Target, a DUF2283 domain-containing protein from unclassified Desulfobacteraceae (possibly a single domain of it): MNNHPVYSHDRKGDILYISFSPGEKEKTAVKLTYDILLRFNRAEKRAIGITILNYSDMIKITERRQQNYYIPLDGLDDLEPDWQEDVIETLKRPPANYEVEFAVDNVMGPSVRFEHFDSFLIQEKTQRMAA

Starting design, an 86-residue minibinder: RRRRRRRGGDEDEGGLEEFSPAILELFKFIVIILVPYMSDNQLRSLMRTLYRIAEDSDDEEEAMRRVYRIALRVLRRALEEAEAEQ

Here is the predicted structure of the unmutated complex.
Amino acid sequence: MNNHPVYSHDRKGDILYISFSPGEKEKTAVKLTYDILLRFNRAEKRAIGITILNYSDMIKITERRQQNYYIPLDGLDDLEPDWQEDVIETLKRPPANYEVEFAVDNVMGPSVRFEHFDSFLIQEKTQRMAA
Amino acid sequence: RRRRRRRGGDEDEGGLEEFSPAILELFKFIVIILVPYMSDNQLRSLMRTLYRIAEDSDDEEEAMRRVYRIALRVLRRALEEAEAEQ
């Protein structure tokens, strides 16, 4: 059985919540970008959730830039090196790696591509257009 | 249509699906500062309450002030709880 995330789209606030461990409380959070927050268990290097702000803008950018393009993690620059390493390892491990693909771009540095976060939005658009 | 309490006029043409950029920035700020203190479920519940309060306000300035006051109250309680755990 795959560790599929639970998606919660807060349309009014333009926020997508991605939960890898529903109900688990963790106060360790970092900014991957200005618009993307990661909650994780640092000791286990295990993602608990990702919160995406300005979600509609991110979707428009991916559509404009040939879907699933990599987003540079410019928030990592604000972290101490050992925190950077822990965050990167967290993103490369289950359960986060179901949704994110981590890579190092020659120009933009550490980056991620999101795999599934737009699938339910496409379903919602289809449903709204049909109505 | 004449509705003194609702901005934008008619139900579907009033822009009820979207908040202004200024209010959206306030919501974003609130999420960023509160994420260390509450679970995703708690944060979603709070944001729903804040949206209702903003929608029920007479204008944008009132909406932002009400939302800001509530967010500060929530933050103060979260900080007090964090101190008590020491």

The site on the target comprises strand residues Ser8, Asp10, Ile15, Tyr17, Ala29, Lys31, Leu37, Arg39, Thr51 and Leu53, and loop residues Lys12, Gly13, Lys27, Tyr34, Asp35 and Asn54. All structures and binding effects described here come from computation, not measurement. Each round makes swaps in the reference, the best binder so far, and is judged against it.

## Round 1

Binder loop residue Phe19 rests against target Lys12, while Glu80 in helix 3 has no lasting target contact. Does p.Phe19Tyr + p.Glu80Ala weaken or strengthen the predicted grip?

Result: It strengthens the predicted grip, giving a new reference. Tyr19 still rests on Lys12 and Ala80 makes no steady contact, so the gain is unexplained and neither swap can take the credit.

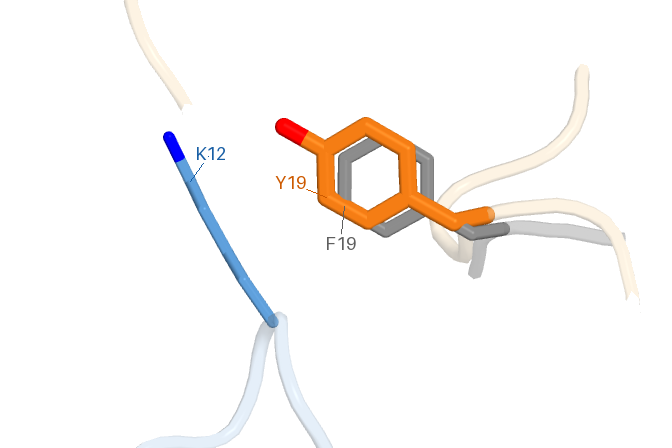
The p.Phe19Tyr swap beside target Lys12, with the old side chain gray, the new one orange and target residues blue. Each close-up shows one of several predicted models, with close polar atoms joined by dashes; the text follows the consensus of the predictions, so the two can differ.

## Round 2

Tyr51, in binder helix 2, lies against target Asp10, Lys12 and Gly13, hydrogen bonding to Asp10 and the Gly13 backbone. Does p.Tyr51Glu leave the predicted affinity intact?

Result: No, predicted affinity drops sharply, and the swap is discarded. No reliable bound arrangement emerges. Glutamate removes the ring and probably brings negative charge too near Asp10.

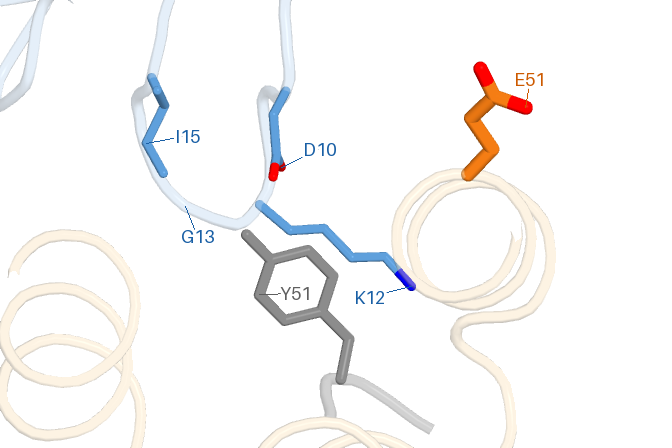
The p.Tyr51Glu variant overlaid on the earlier pose, with target Asp10, Lys12, Gly13 and Ile15.

## Round 3

Binder Arg44, in helix 2, touches target Ser8 and Tyr17 and hydrogen bonds to Ser8. Would p.Arg44Met help or hurt the modelled interaction?

Result: It hurts badly in the model, so Arg44 stays. The binder's placement becomes uncertain. Methionine is long but lacks arginine's charged, hydrogen-bonding tip, which may matter here.

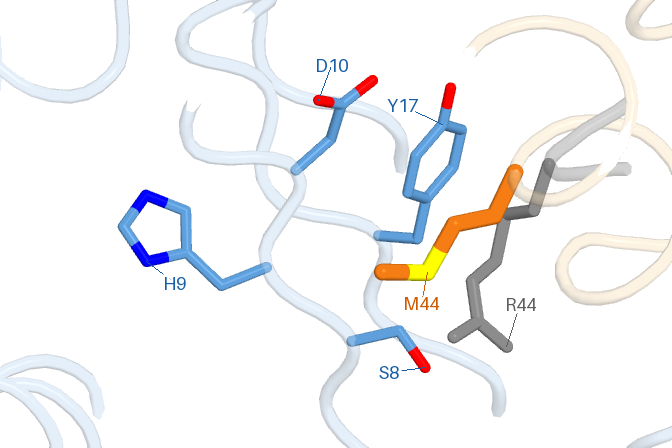
The p.Arg44Met swap near target Ser8, His9, Asp10 and Tyr17.

## Round 4

Binder Asp40, in helix 2, sits against target Arg39 and forms a salt bridge with it. Is p.Asp40Thr expected to loosen or tighten the grip?

Result: It loosens the predicted grip and is dropped. Thr40 hydrogen bonds to Arg39 and touches target Tyr17, and binder Ile32 reaches target Leu37. These gains apparently cannot replace the charge pair.

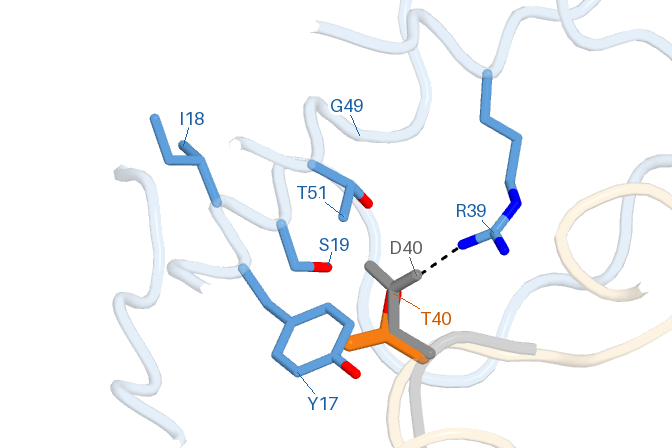
The p.Asp40Thr swap with target residues including Tyr17, Arg39 and Thr51.

## Round 5

Val35, in binder helix 1, nestles against target Ala29 and Leu37 and makes a backbone hydrogen bond to target Arg39. Does computed affinity hold up under p.Val35Ser?

Result: Computed affinity actually increases, and this becomes the reference. Ser35 gives up the packing but keeps the backbone bond. Perhaps a smaller side chain lets the helix settle more comfortably against the strands.

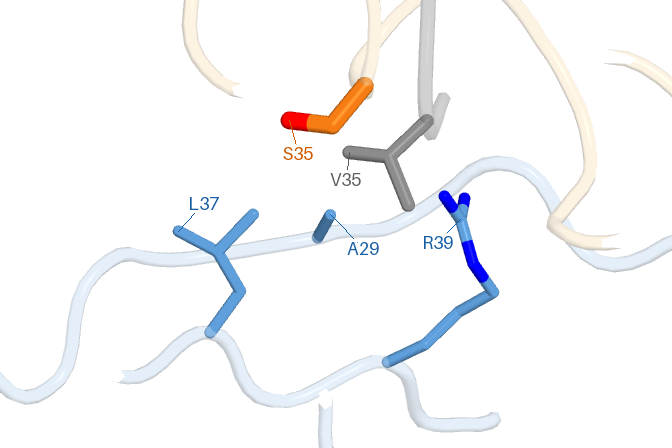
The p.Val35Ser swap near target Ala29, Leu37 and Arg39.

## Round 6

Binder Tyr19 leans on target Lys12, and Leu43 in helix 2 only grazes target Tyr17 and Arg39. Would p.Tyr19His + p.Leu43Tyr help or hurt predicted binding?

Result: The pair hurts predicted binding severely and is rejected. No dependable pose is found. Tyrosine could crowd position 43, or histidine could cover Lys12 less well, but the effects cannot be separated.

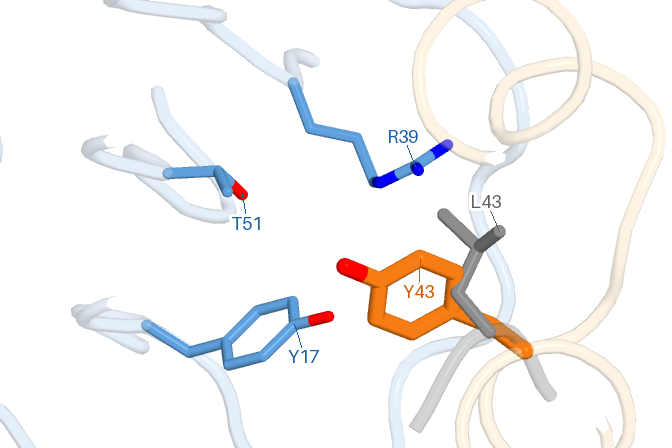
The p.Leu43Tyr swap overlaid on the earlier pose, with target Tyr17, Arg39 and Thr51.

## Round 7

Binder Lys28, in helix 1, touches target Leu53 and Asn54 and hydrogen bonds to the latter. Does p.Lys28Arg weaken or strengthen the modelled grip?

Result: Neither, the modelled grip is essentially unchanged, and Lys28 remains. Arg28 packs against target Tyr34 and Leu53, hydrogen bonds to Tyr34 and forms a salt bridge with target Asp35. It also approaches the target's positive Lys31, which may offset those gains.

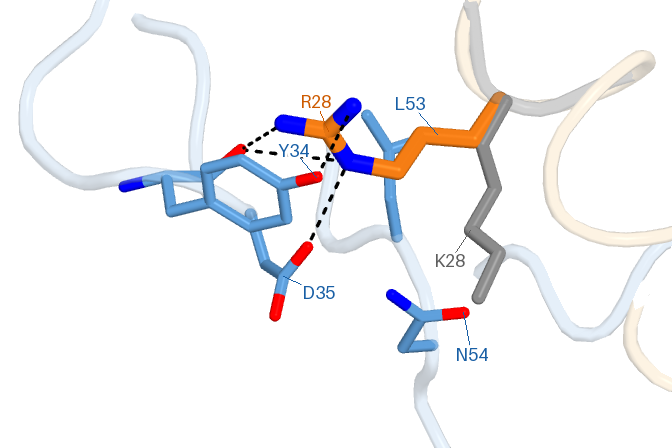
The p.Lys28Arg swap among target Tyr34, Asp35, Leu53 and Asn54.

## Round 8

In the present reference, binder Arg44 hydrogen bonds to target Ser8 and lies along target Tyr17. Does p.Arg44Met preserve predicted affinity in this setting?

Result: No, predicted affinity drops, though less than in round 3, and the reference stands. Met44 touches both residues without the hydrogen bond, suggesting that packing alone is insufficient.

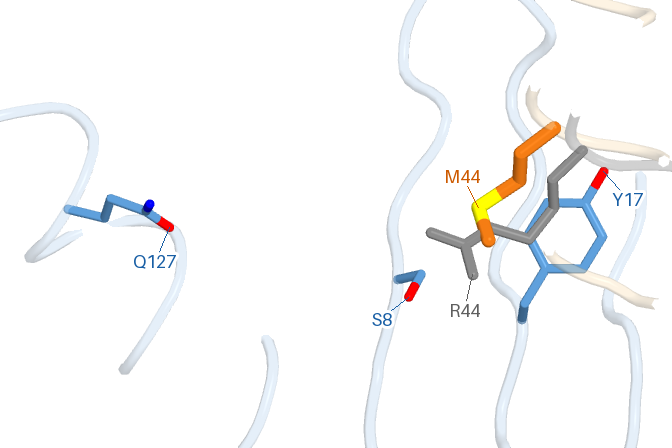
The p.Arg44Met swap with target Ser8, Tyr17 and Gln127.

## Round 9

Binder Glu55, in helix 2, forms a salt bridge with target Lys12. Would p.Glu55Lys help or hinder the computed interaction?

Result: It hinders the computed interaction greatly, so Glu55 is kept. Lys55 finds no steady partner, while binder Tyr19 and Leu24 lose contact with target Lys12 and Gly13, respectively. Repulsion between the lysines probably disturbs the fit around this loop.

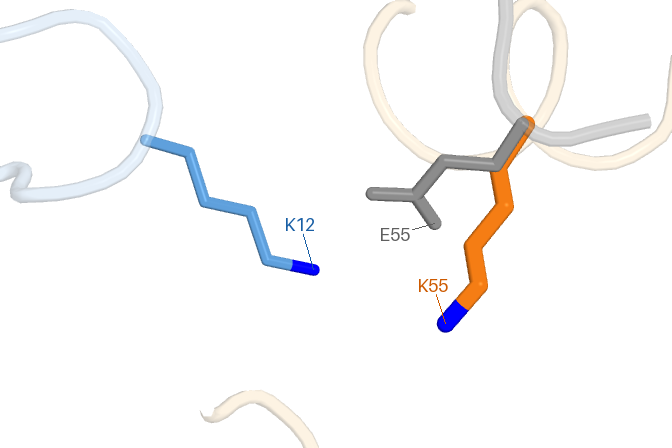
The p.Glu55Lys swap and target Lys12.

## Round 10

Binder Leu43 just brushes target Tyr17 and Arg39. Is p.Leu43Ile predicted to weaken or strengthen the grip?

Result: It strengthens the predicted grip and enters the reference. Ile43 brushes the same residues just as lightly, so the contacts do not explain the improvement.

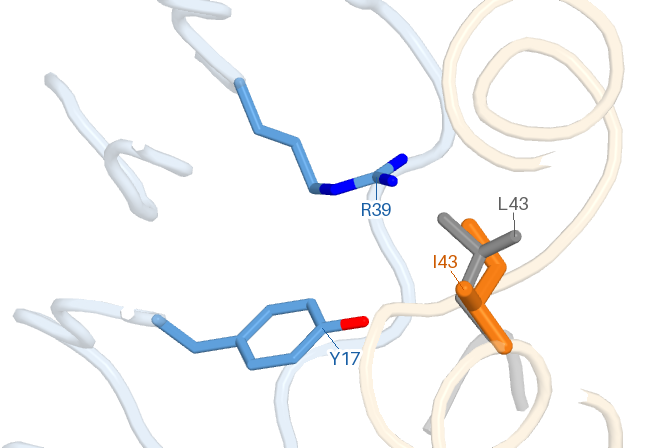
The p.Leu43Ile swap near target Tyr17 and Arg39.

## Round 11

Gly14 lies in a binder loop with no persistent target contact. Does p.Gly14Asp leave expected affinity intact?

Result: Yes, expected affinity is about the same, and the swap is not adopted. Asp14 also lacks a steady partner, which probably leaves its charge little to act on.

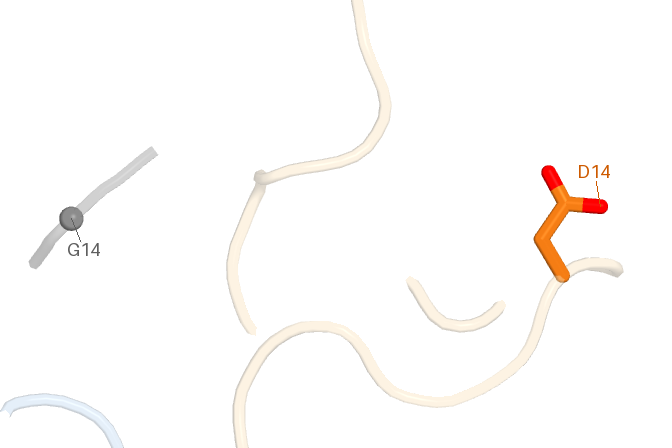
The p.Gly14Asp swap, with the old binder overlaid on the new pose and no target residue near enough to draw.

## Round 12

Neither Asn41 nor Gln42, in binder helix 2, steadily touches the target. Would p.Asn41Val + p.Gln42Glu help or hurt the predicted interaction?

Result: The pair hurts the prediction and is set aside. Val41 stays clear of the target, and Glu42 skims target Lys27. Binder Ser39 gains contact with target Lys25, while binder Lys28 loses target Tyr34. The binder may shift a little, but neither swap can be singled out.

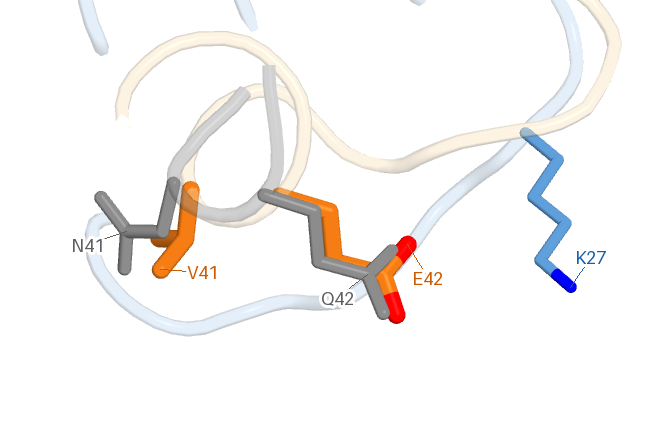
The p.Asn41Val + p.Gln42Glu swaps with target Lys27.

## Round 13

Binder Ser35 meets the target through a backbone hydrogen bond to Arg39. Does p.Ser35Ile loosen or tighten the computed grip?

Result: It loosens the computed grip, so Ser35 stays. Ile35 keeps the bond and presses against target Leu37 and Arg39. Binder Ile43 and Arg44 gain packing with target Tyr17 and Ser8, respectively, and binder Glu85 pairs with target Lys27. Added contact need not mean a better fit, and bulk at position 35 seems unwelcome.

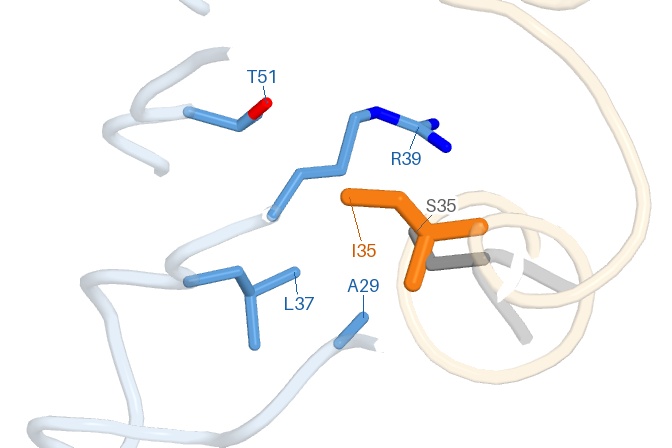
The p.Ser35Ile swap among target Ala29, Leu37, Arg39 and Thr51.

## Round 14

Binder Tyr51 still covers target Asp10, Lys12 and Gly13, with hydrogen bonds to Asp10 and the Gly13 backbone. Is predicted affinity maintained with p.Tyr51His?

Result: Yes, predicted affinity is roughly level, and the reference keeps tyrosine. His51 loses Gly13 but retains the Asp10 bond and the packing with Asp10 and Lys12, while binder Ser39 picks up target Lys25. Unlike glutamate, histidine offers a ring that can donate a hydrogen bond, which may be the essential feature.

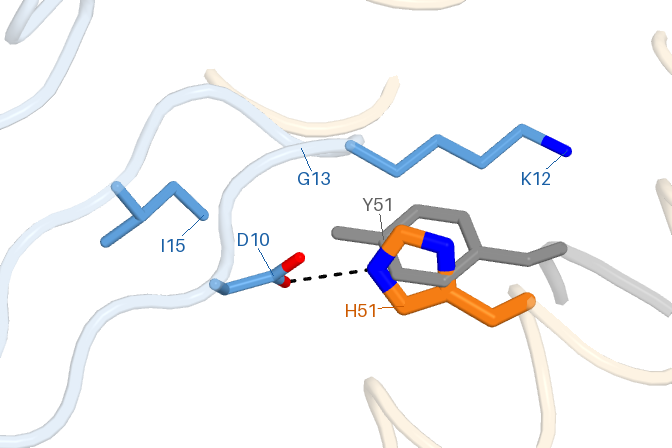
The p.Tyr51His swap beside target Asp10, Lys12, Gly13 and Ile15.

## Round 15

Binder loop residue Leu16 has no regular contact with the target. Would p.Leu16Glu help or hurt modelled binding?

Result: Neither, really: modelled binding is much the same, and the reference is unchanged. Glu16 makes no lasting contact either, which probably explains the tolerance.

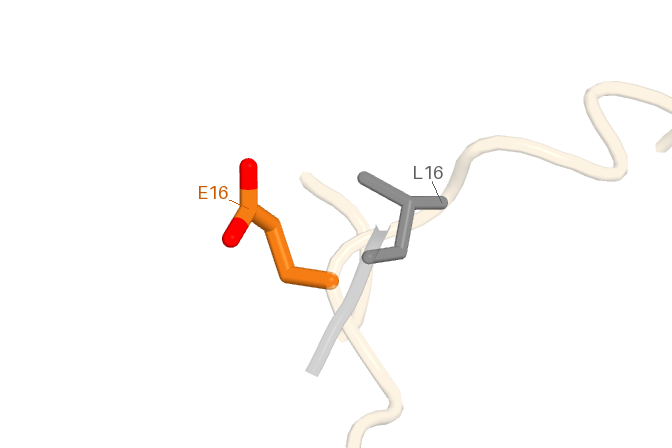
The p.Leu16Glu swap, with the old binder overlaid on the new pose and no target residue within drawing range.

## Round 16

Binder Lys28 now touches target Tyr34, Asp35 and Leu53, with a salt bridge to Asp35, and binder Arg44 rests on target Tyr17. Does p.Lys28Arg + p.Arg44Met weaken or strengthen the predicted grip?

Result: It weakens the predicted grip, and both swaps are dropped. Arg28 repeats its round 7 contacts, including the approach to target Lys31, and Met44 keeps Tyr17. The earlier single swaps make Met44 the likelier cause. Since Arg44 shows no Ser8 bond in this reference, that bond cannot fully explain arginine's advantage.

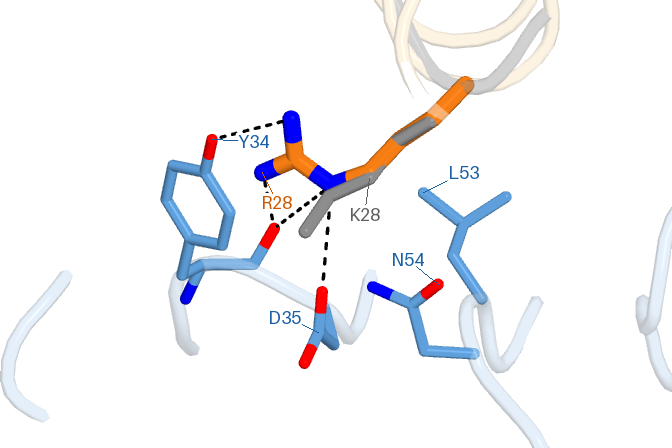
The p.Lys28Arg swap near target Tyr34, Asp35, Leu53 and Asn54.

## Round 17

Binder Ser35 retains its backbone hydrogen bond to target Arg39. Does p.Ser35Gln leave computed affinity intact?

Result: No, computed affinity falls steeply, and serine remains. Gln35 keeps that bond, touches target Ala29 and Leu37, and hydrogen bonds to target Thr51. Serine thus outdoes valine, isoleucine and glutamine, suggesting that small size matters more here than polarity or added contacts.

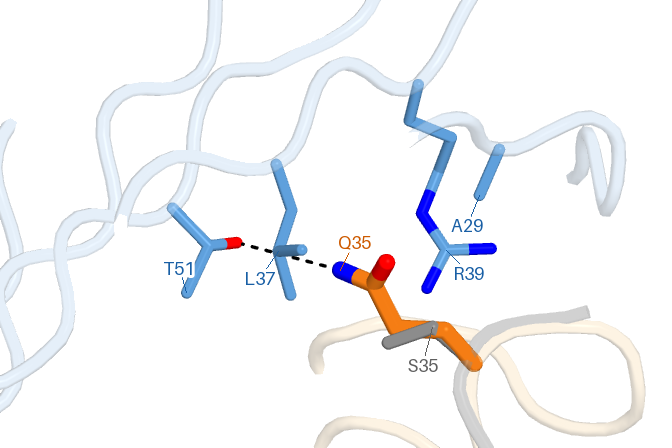
The p.Ser35Gln swap with target Ala29, Leu37, Arg39 and Thr51.

## What the target favors

The best design comes from round 10, carries p.Phe19Tyr + p.Val35Ser + p.Leu43Ile + p.Glu80Ala, and is predicted to bind far better than the start, with a confidently modelled interface.

Final sequence: RRRRRRRGGDEDEGGLEEYSPAILELFKFIVIILSPYMSDNQIRSLMRTLYRIAEDSDDEEEAMRRVYRIALRVLRRALAEAEAEQ

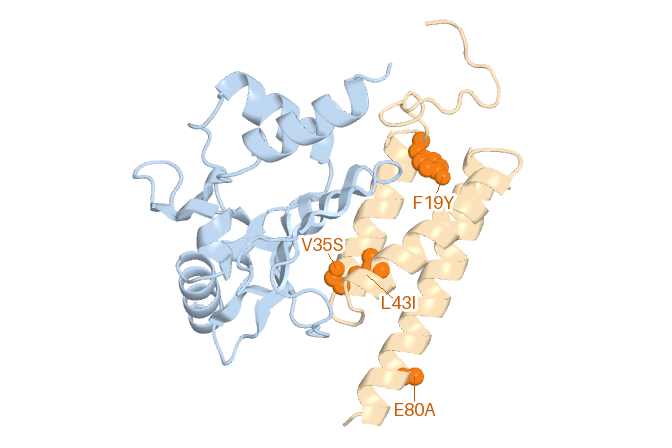
The whole final complex, with the target pale blue, the binder pale orange and side chains that differ from the start as orange spheres.

Around the target's Asp10, Lys12 and Gly13, the predictions favor a hydrogen-bonding ring at binder position 51, tyrosine or histidine, and an acid at 55. Binder Tyr19 and Leu24 complete this patch, though their individual contributions are untested.

At target Arg39, the predictions favor aspartate at binder position 40 and a small residue at 35, with backbone hydrogen bonds from binder Ser35 and Met38. Near target Tyr17, they prefer arginine to methionine at binder position 44 and isoleucine to leucine at 43. Lysine and arginine serve about equally at binder position 28, facing target Tyr34 and Asp35, while the unvaried binder Val31 and Ile32 supply hydrophobic contact with target Leu53.

The predictions argue against glutamate at binder position 51, lysine at 55, threonine at 40 and larger side chains at 35, even when these add contacts. Binder loop positions 14 and 16 tolerate an acid without predicted benefit.